The target is thioredoxin from a Lentisphaerota bacterium: MASIKEWDVKSFEEATASGVALVDFFAVWCGPCKMMMSVLEEAVAEFDESQVKVGKINIDECRELAVQYGIRTIPTFILFKDGQVADKLIGVQSRKALTNMIAGALE

The starting binder is a nanobody (VHH): EVQLQASGGGFVQPGGSLRLSCAASGSSLRIGSVGWFRQAPGKEREFVSAITASGRTTSYYADSVKGRFTISRDNSKNTVYLQMNSLRAEDTATYYCAPLIERPGFVTIKYWGQGTQVTVSS

The site surrounds the target's Trp29, which lies in a loop with Val28 and Cys30, just ahead of a helix carrying Pro32. It extends to the loop residues Ile59 and Asp60, the stretch from Arg72 to Pro75, and Gly91 and Val92. In the starting binder, Phe47 and Tyr60 of the framework, Ala50 of CDR2, and Leu100, Val107 and Ile109 of CDR3 all rest against Trp29. CDR3 also hydrogen-bonds, backbone to backbone, with the target's Arg72, Ile74 and Val92. Numbering is sequential along each chain and follows no antibody scheme.

All structures and binding effects here come from computed models of the complex, not from measurement. Each design is made from, and compared with, the best one so far, called the parent.

F106N changes a CDR3 phenylalanine that lies against the target's Thr73. Under this mutation, predicted binding is better, and the design becomes the parent. Asn106 still touches Thr73, so the contacts do not explain the gain, though a small polar side chain may suit the spot beside a threonine better than an aromatic ring.

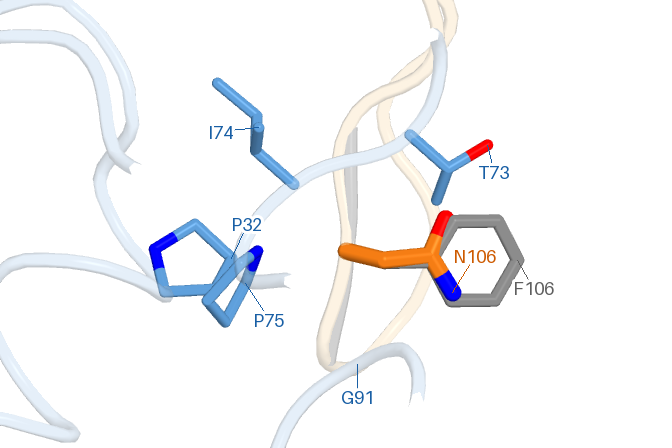
F106N near the target's Thr73, Ile74 and Pro75, with the old side chain in gray, the new one in orange and target residues in blue. Throughout, dashed lines are the polar contacts of just the one model drawn; a bond that most other predictions lack is treated as absent in the text.

T108Y replaces the CDR3 threonine that hydrogen-bonds to the target's Thr73. The computed effect is unfavorable for binding, and the parent stays. Tyr108 leans on the target's Arg72, and the binder's Tyr111 gains a hydrogen bond to the target's Arg63, but these apparently do not make up for the lost bond to Thr73.

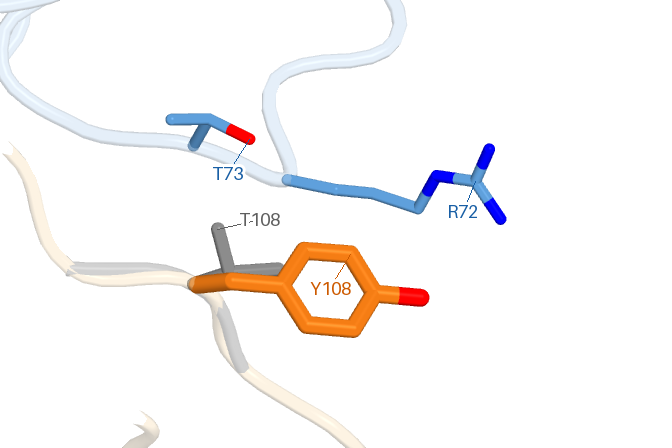
T108Y beside the target's Arg72 and Thr73.

G105L adds a side chain to the CDR3 glycine whose backbone pairs with that of the target's Val92. This binder is predicted to hold the target far more loosely and is dropped. It has no reliable placement on the target, so its contacts cannot be read. The loop may depend on glycine's small size or backbone freedom.

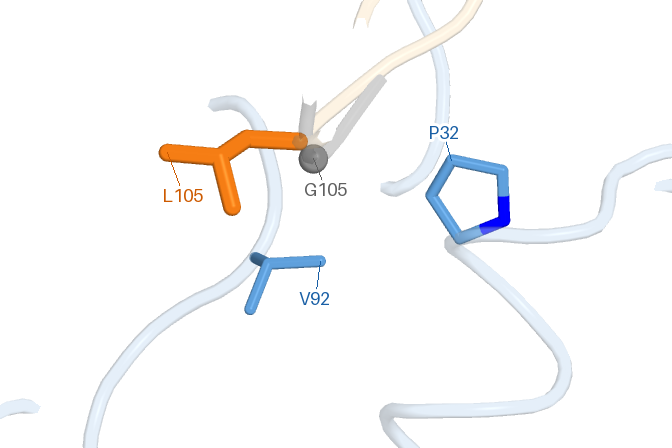
G105L with the target's Pro32 and Val92.

I109Y alters a CDR3 isoleucine that touches the target's Trp29 and pairs with the backbone of Arg72. Modelled binding is greatly weakened relative to the parent, so Ile109 stays. The bound arrangement is too uncertain to show what the tyrosine does or why this design suffers.

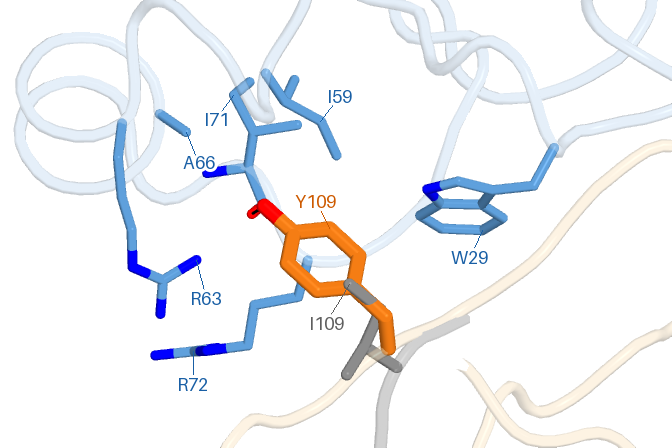
I109Y among the target's Trp29, Ile59, Arg63 and Arg72.

T52M changes a CDR2 threonine that has no consistent contact with the target. With this mutation, predicted binding is far better, and the parent now carries F106N+T52M. Met52 reaches the target's Trp29. Its long, flexible, nonpolar side chain probably covers a part of the indole ring that threonine is too short to reach.

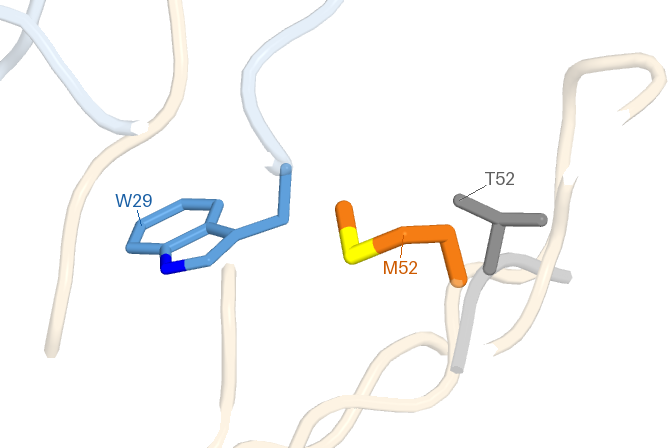
T52M and the target's Trp29.

T108P puts proline in place of the CDR3 threonine bonded to the target's Thr73. The expected effect on binding is strongly unfavorable, and the mutation is discarded. No dependable binding geometry emerges. Proline removes the hydroxyl and constrains the backbone, which may disturb the neighboring residues that pair with the target's Ile74 and Arg72.

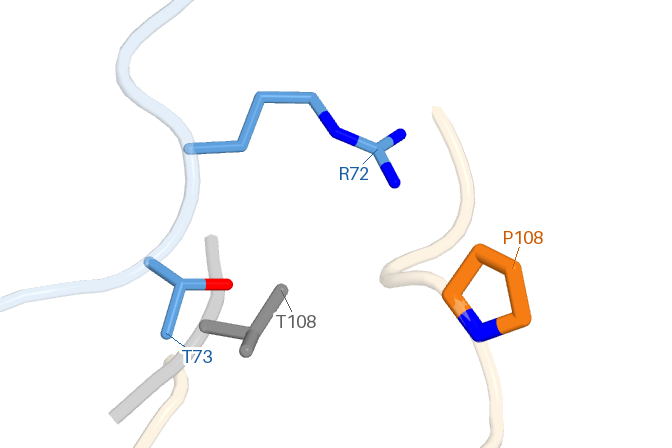
T108P laid onto the earlier design's pose, with the target's Arg72 and Thr73.

K110G removes a CDR3 lysine whose positive charge sits close to the target's Arg72. The resulting binder is predicted to bind more tightly, and the parent becomes F106N+T52M+K110G. Gly110 makes no lasting contact with the target, so the likely benefit is relief from repulsion between like charges, although added flexibility could also contribute.

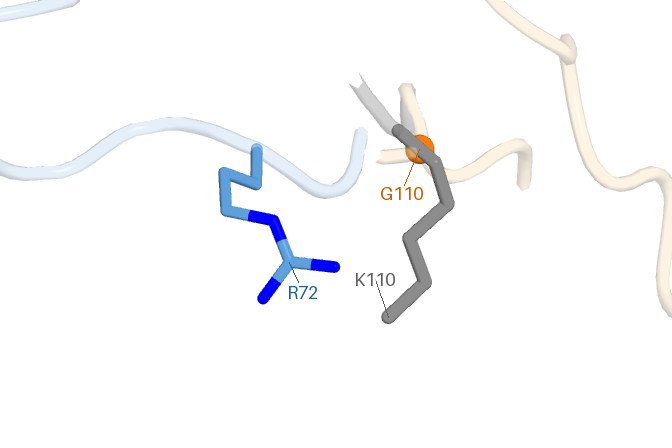
K110G and the target's Arg72.

A53S adds a hydroxyl to a CDR2 alanine that does not regularly touch the target. Computed binding is essentially unchanged relative to the parent, which is kept. Ser53 also stays clear of the target, so being next in sequence to the binder's Met52 seems to give it no part in the interface.

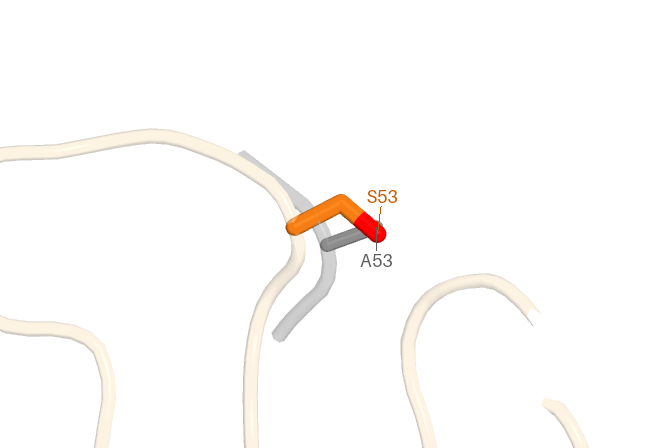
A53S, with no target residue near enough to draw.

L29R exchanges the binder's Leu29, a CDR1 residue outside the interface, for a charged one. Under L29R, predicted binding is about the same, and the mutation is not carried forward. The arginine finds no partner on the target, which probably explains why such a large chemical change matters so little.

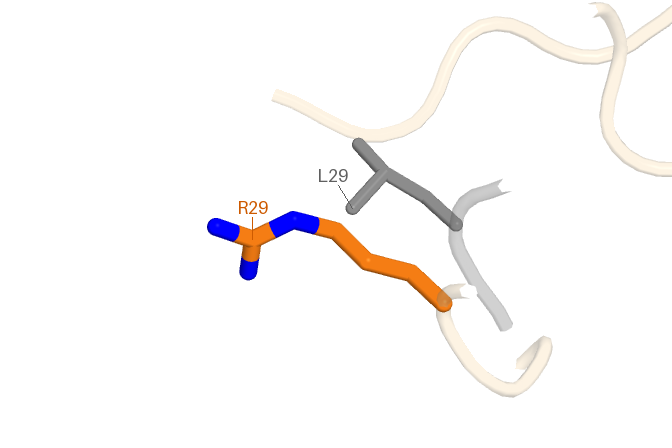
L29R on the binder, with no target residue within drawing range.

S28T adds a methyl group to the binder's Ser28, also in CDR1 and without a stable target contact. The modelled effect on binding is neutral, and the parent stands. Thr28 likewise stays off the target, suggesting that this part of CDR1 contributes little to recognition.

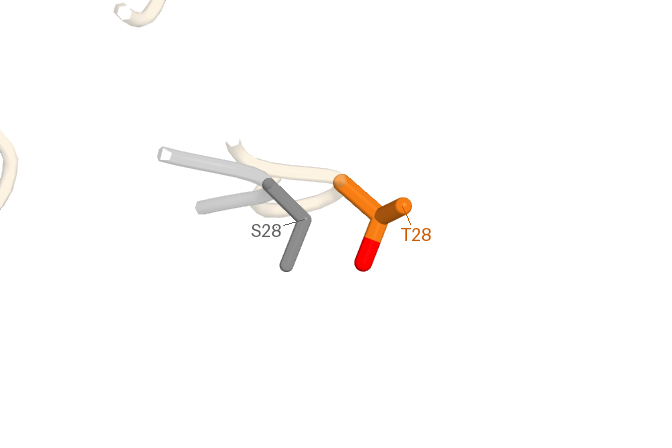
S28T on the binder, too far from the target for any of its residues to appear.

I109Y returns, now on the parent with Met52 and Gly110, where Ile109 touches the target's Trp29 and hydrogen-bonds through its backbone to Arg72. This design is predicted to bind much like the parent and is not adopted. Tyr109 keeps those contacts, adds packing with the target's Ile59, Arg72 and Ile74, and hydrogen-bonds to Asp60, while the binder's Val107 loses touch with the target's Cys30.

The extra contacts bring no net gain, perhaps because fitting the ring has a cost of its own. The same mutation is very damaging on the earlier parent, so tolerance appears to depend on T52M, K110G or both.

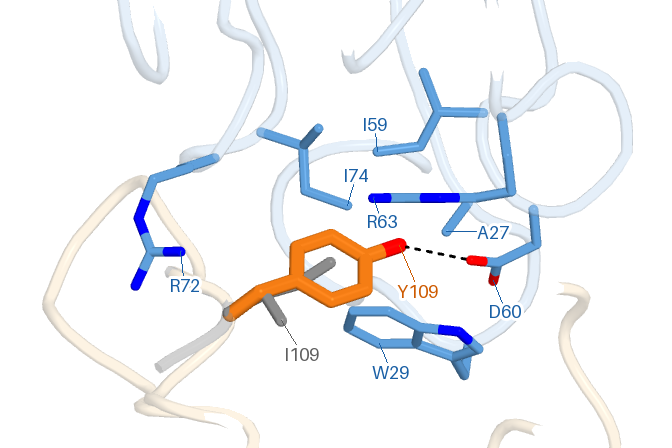
I109Y with the target's Trp29, Ile59, Asp60, Arg72 and Ile74.

A50L enlarges the CDR2 alanine that sits against the target's Trp29. Predicted binding is much weaker than the parent's, and Ala50 is retained. Leu50 still touches Trp29, but the binder's Met52 no longer does, and its Val107 comes away from the target's Cys30. The leucine probably crowds a space that fits a methyl group and displaces the surrounding packing.

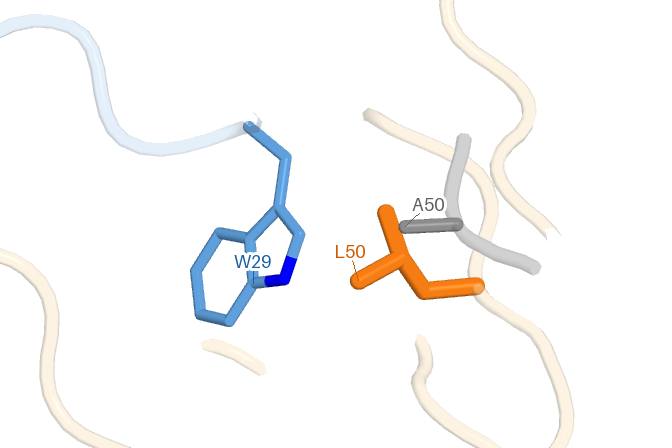
A50L beside the target's Trp29.

M52G strips away the CDR2 methionine side chain that rests on the target's Trp29. Under this mutation, computed binding is worse, so Met52 stays. Gly52 has no persistent contact with the target, and a new contact between the binder's Glu44 and the target's Glu64 does not compensate. As with threonine, the likely shortcoming is a failure to reach the tryptophan.

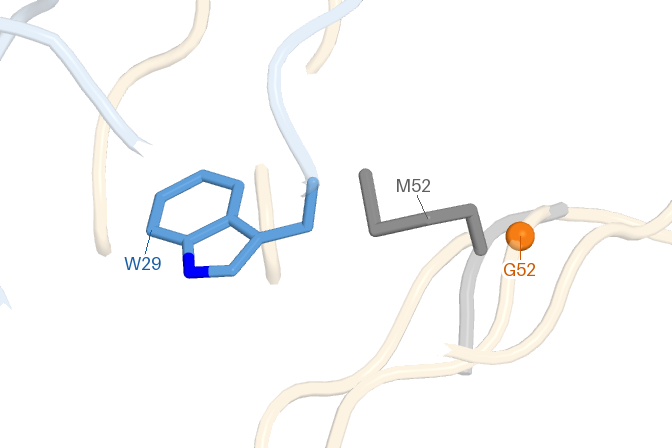
M52G with the target's Trp29.

G105I places a branched side chain on the CDR3 glycine that bonds to the backbone of the target's Val92. The predicted effect is unfavorable for binding, and the parent keeps Gly105. Ile105 preserves the hydrogen bond and even packs against Val92, so lost contacts are not the explanation. Taken with G105L, this suggests that a bulky residue strains this part of the loop.

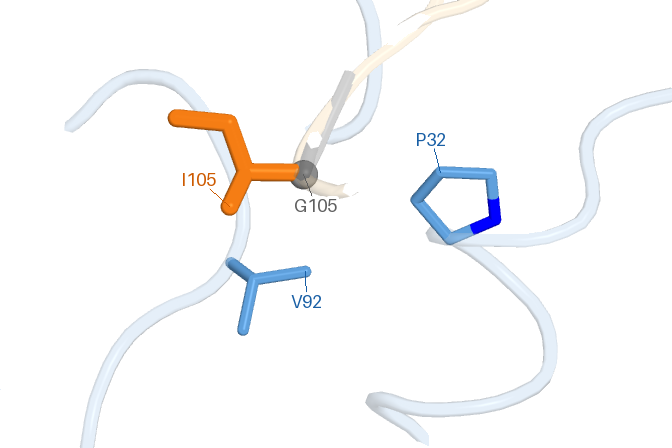
G105I near the target's Pro32 and Val92.

V107I lengthens a CDR3 valine that touches the target's Trp29, Cys30 and Pro32 and pairs with the backbone of Ile74. The binder is expected to bind about as tightly as the parent, which remains in place. Ile107 makes the same contacts, so the position seems to have room for an extra carbon without profiting from it.

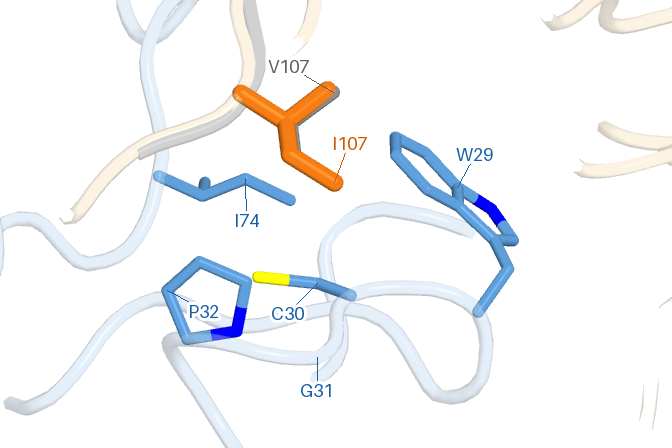
V107I among the target's Trp29, Cys30, Pro32 and Ile74.

L100P replaces a CDR3 leucine that lies against the target's Trp29. Modelled binding falls far below the parent's, and the design is set aside. Its position on the target cannot be assigned with confidence. Proline may both remove the packing on the tryptophan and distort the start of CDR3, and this design cannot separate the two.

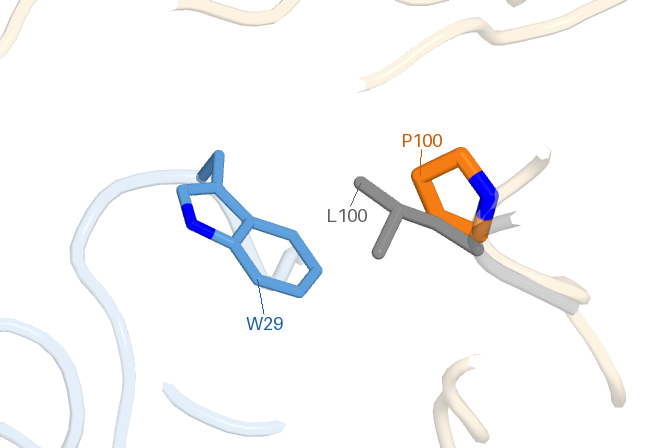
L100P and the target's Trp29.

L100Y swaps the same leucine, in contact with the target's Trp29, for an aromatic residue. With L100Y, predicted binding is largely unaffected, and Leu100 is kept. Tyr100 also lies on Trp29, although the binder's Val107 loses its contact with the target's Cys30. A ring can apparently cover the tryptophan about as well as a branched aliphatic chain.

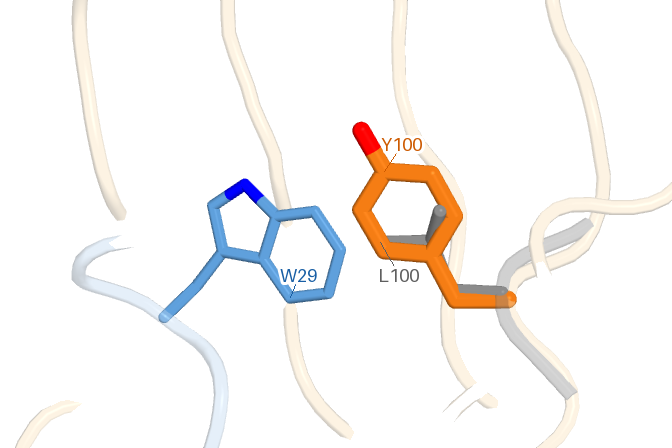
L100Y beside the target's Trp29.

T108A shortens the CDR3 threonine, which in this parent packs against the target's Arg72 and Thr73 and hydrogen-bonds to the latter. The computed effect is unfavorable for binding, so Thr108 stays. Ala108 only grazes those two residues. Alanine, tyrosine and proline all lack a hydroxyl close to the backbone, which points to threonine's hydrogen bond, along with its compact fit, as the useful feature.

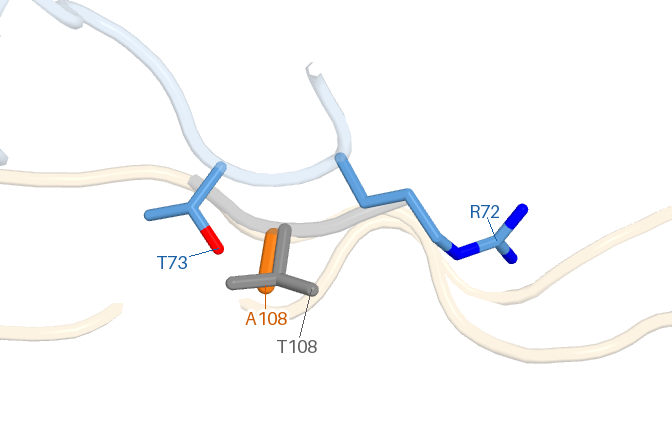
T108A with the target's Arg72 and Thr73.

L100A trims the CDR3 leucine on the target's Trp29 down to a methyl group. This binder is predicted to bind far more loosely, and the parent is unchanged. Ala100 no longer keeps contact with the target. Since tyrosine is tolerated here while alanine and proline are not, the position probably needs a side chain large enough to reach the indole.

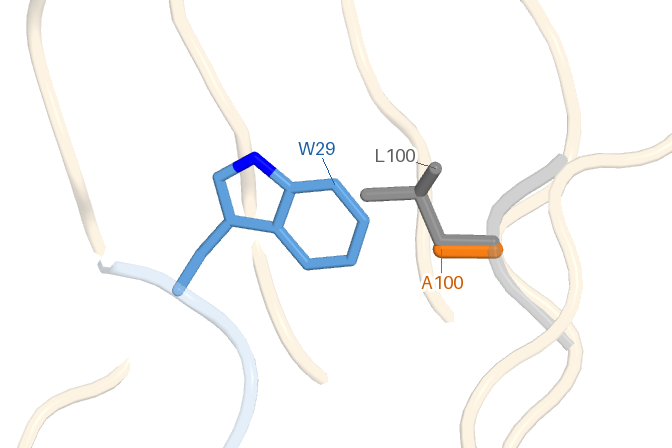
L100A and the target's Trp29.

The best design overall is F106N+T52M+K110G, which has a confidently modelled interface and is predicted to bind far better than the starting nanobody. Its sequence is: EVQLQASGGGFVQPGGSLRLSCAASGSSLRIGSVGWFRQAPGKEREFVSAIMASGRTTSYYADSVKGRFTISRDNSKNTVYLQMNSLRAEDTATYYCAPLIERPGNVTIGYWGQGTQVTVSS

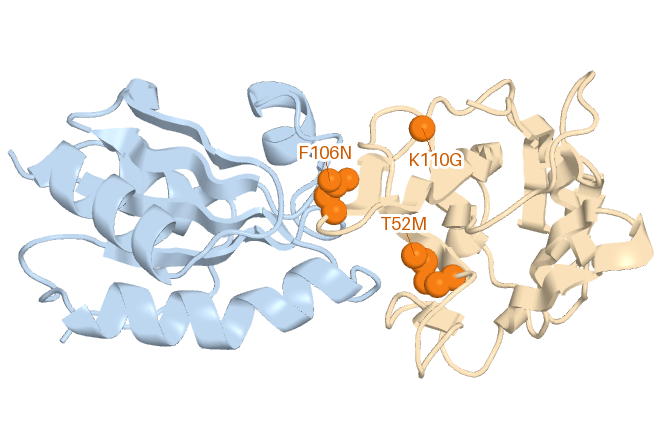
The whole final complex, with the target in pale blue, the binder in pale orange and the positions changed by F106N+T52M+K110G as orange spheres.

The predictions favor a binder that encloses the target's Trp29 in nonpolar side chains of well-matched size. On the binder, that means a long residue such as methionine at 52, a large one such as leucine or tyrosine at 100, valine or isoleucine at 107, and a small alanine at 50. Isoleucine is the safer choice at 109, where tyrosine is tolerated only on the later parent. The framework's Phe47 and Tyr60 complete the enclosure and also touch the target's Asp60 and Val28, respectively, though no mutation tests them.

The models also favor a CDR3 whose backbone at 105, 107 and 109 pairs with the target's Val92, Ile74 and Arg72. Along that stretch they prefer glycine at 105, asparagine over phenylalanine at 106, and threonine at 108 to hydrogen-bond with the target's Thr73. At 110, near the target's Arg72, they prefer glycine to a positively charged lysine.

By these predictions, the things to avoid in the binder are bulk at 50 or 105, short side chains at 52 or 100, proline at 100 or 108, and loss of the Thr108 hydroxyl. The mutations tried at binder positions 28, 29 and 53, which lie off the interface, make little difference to predicted binding.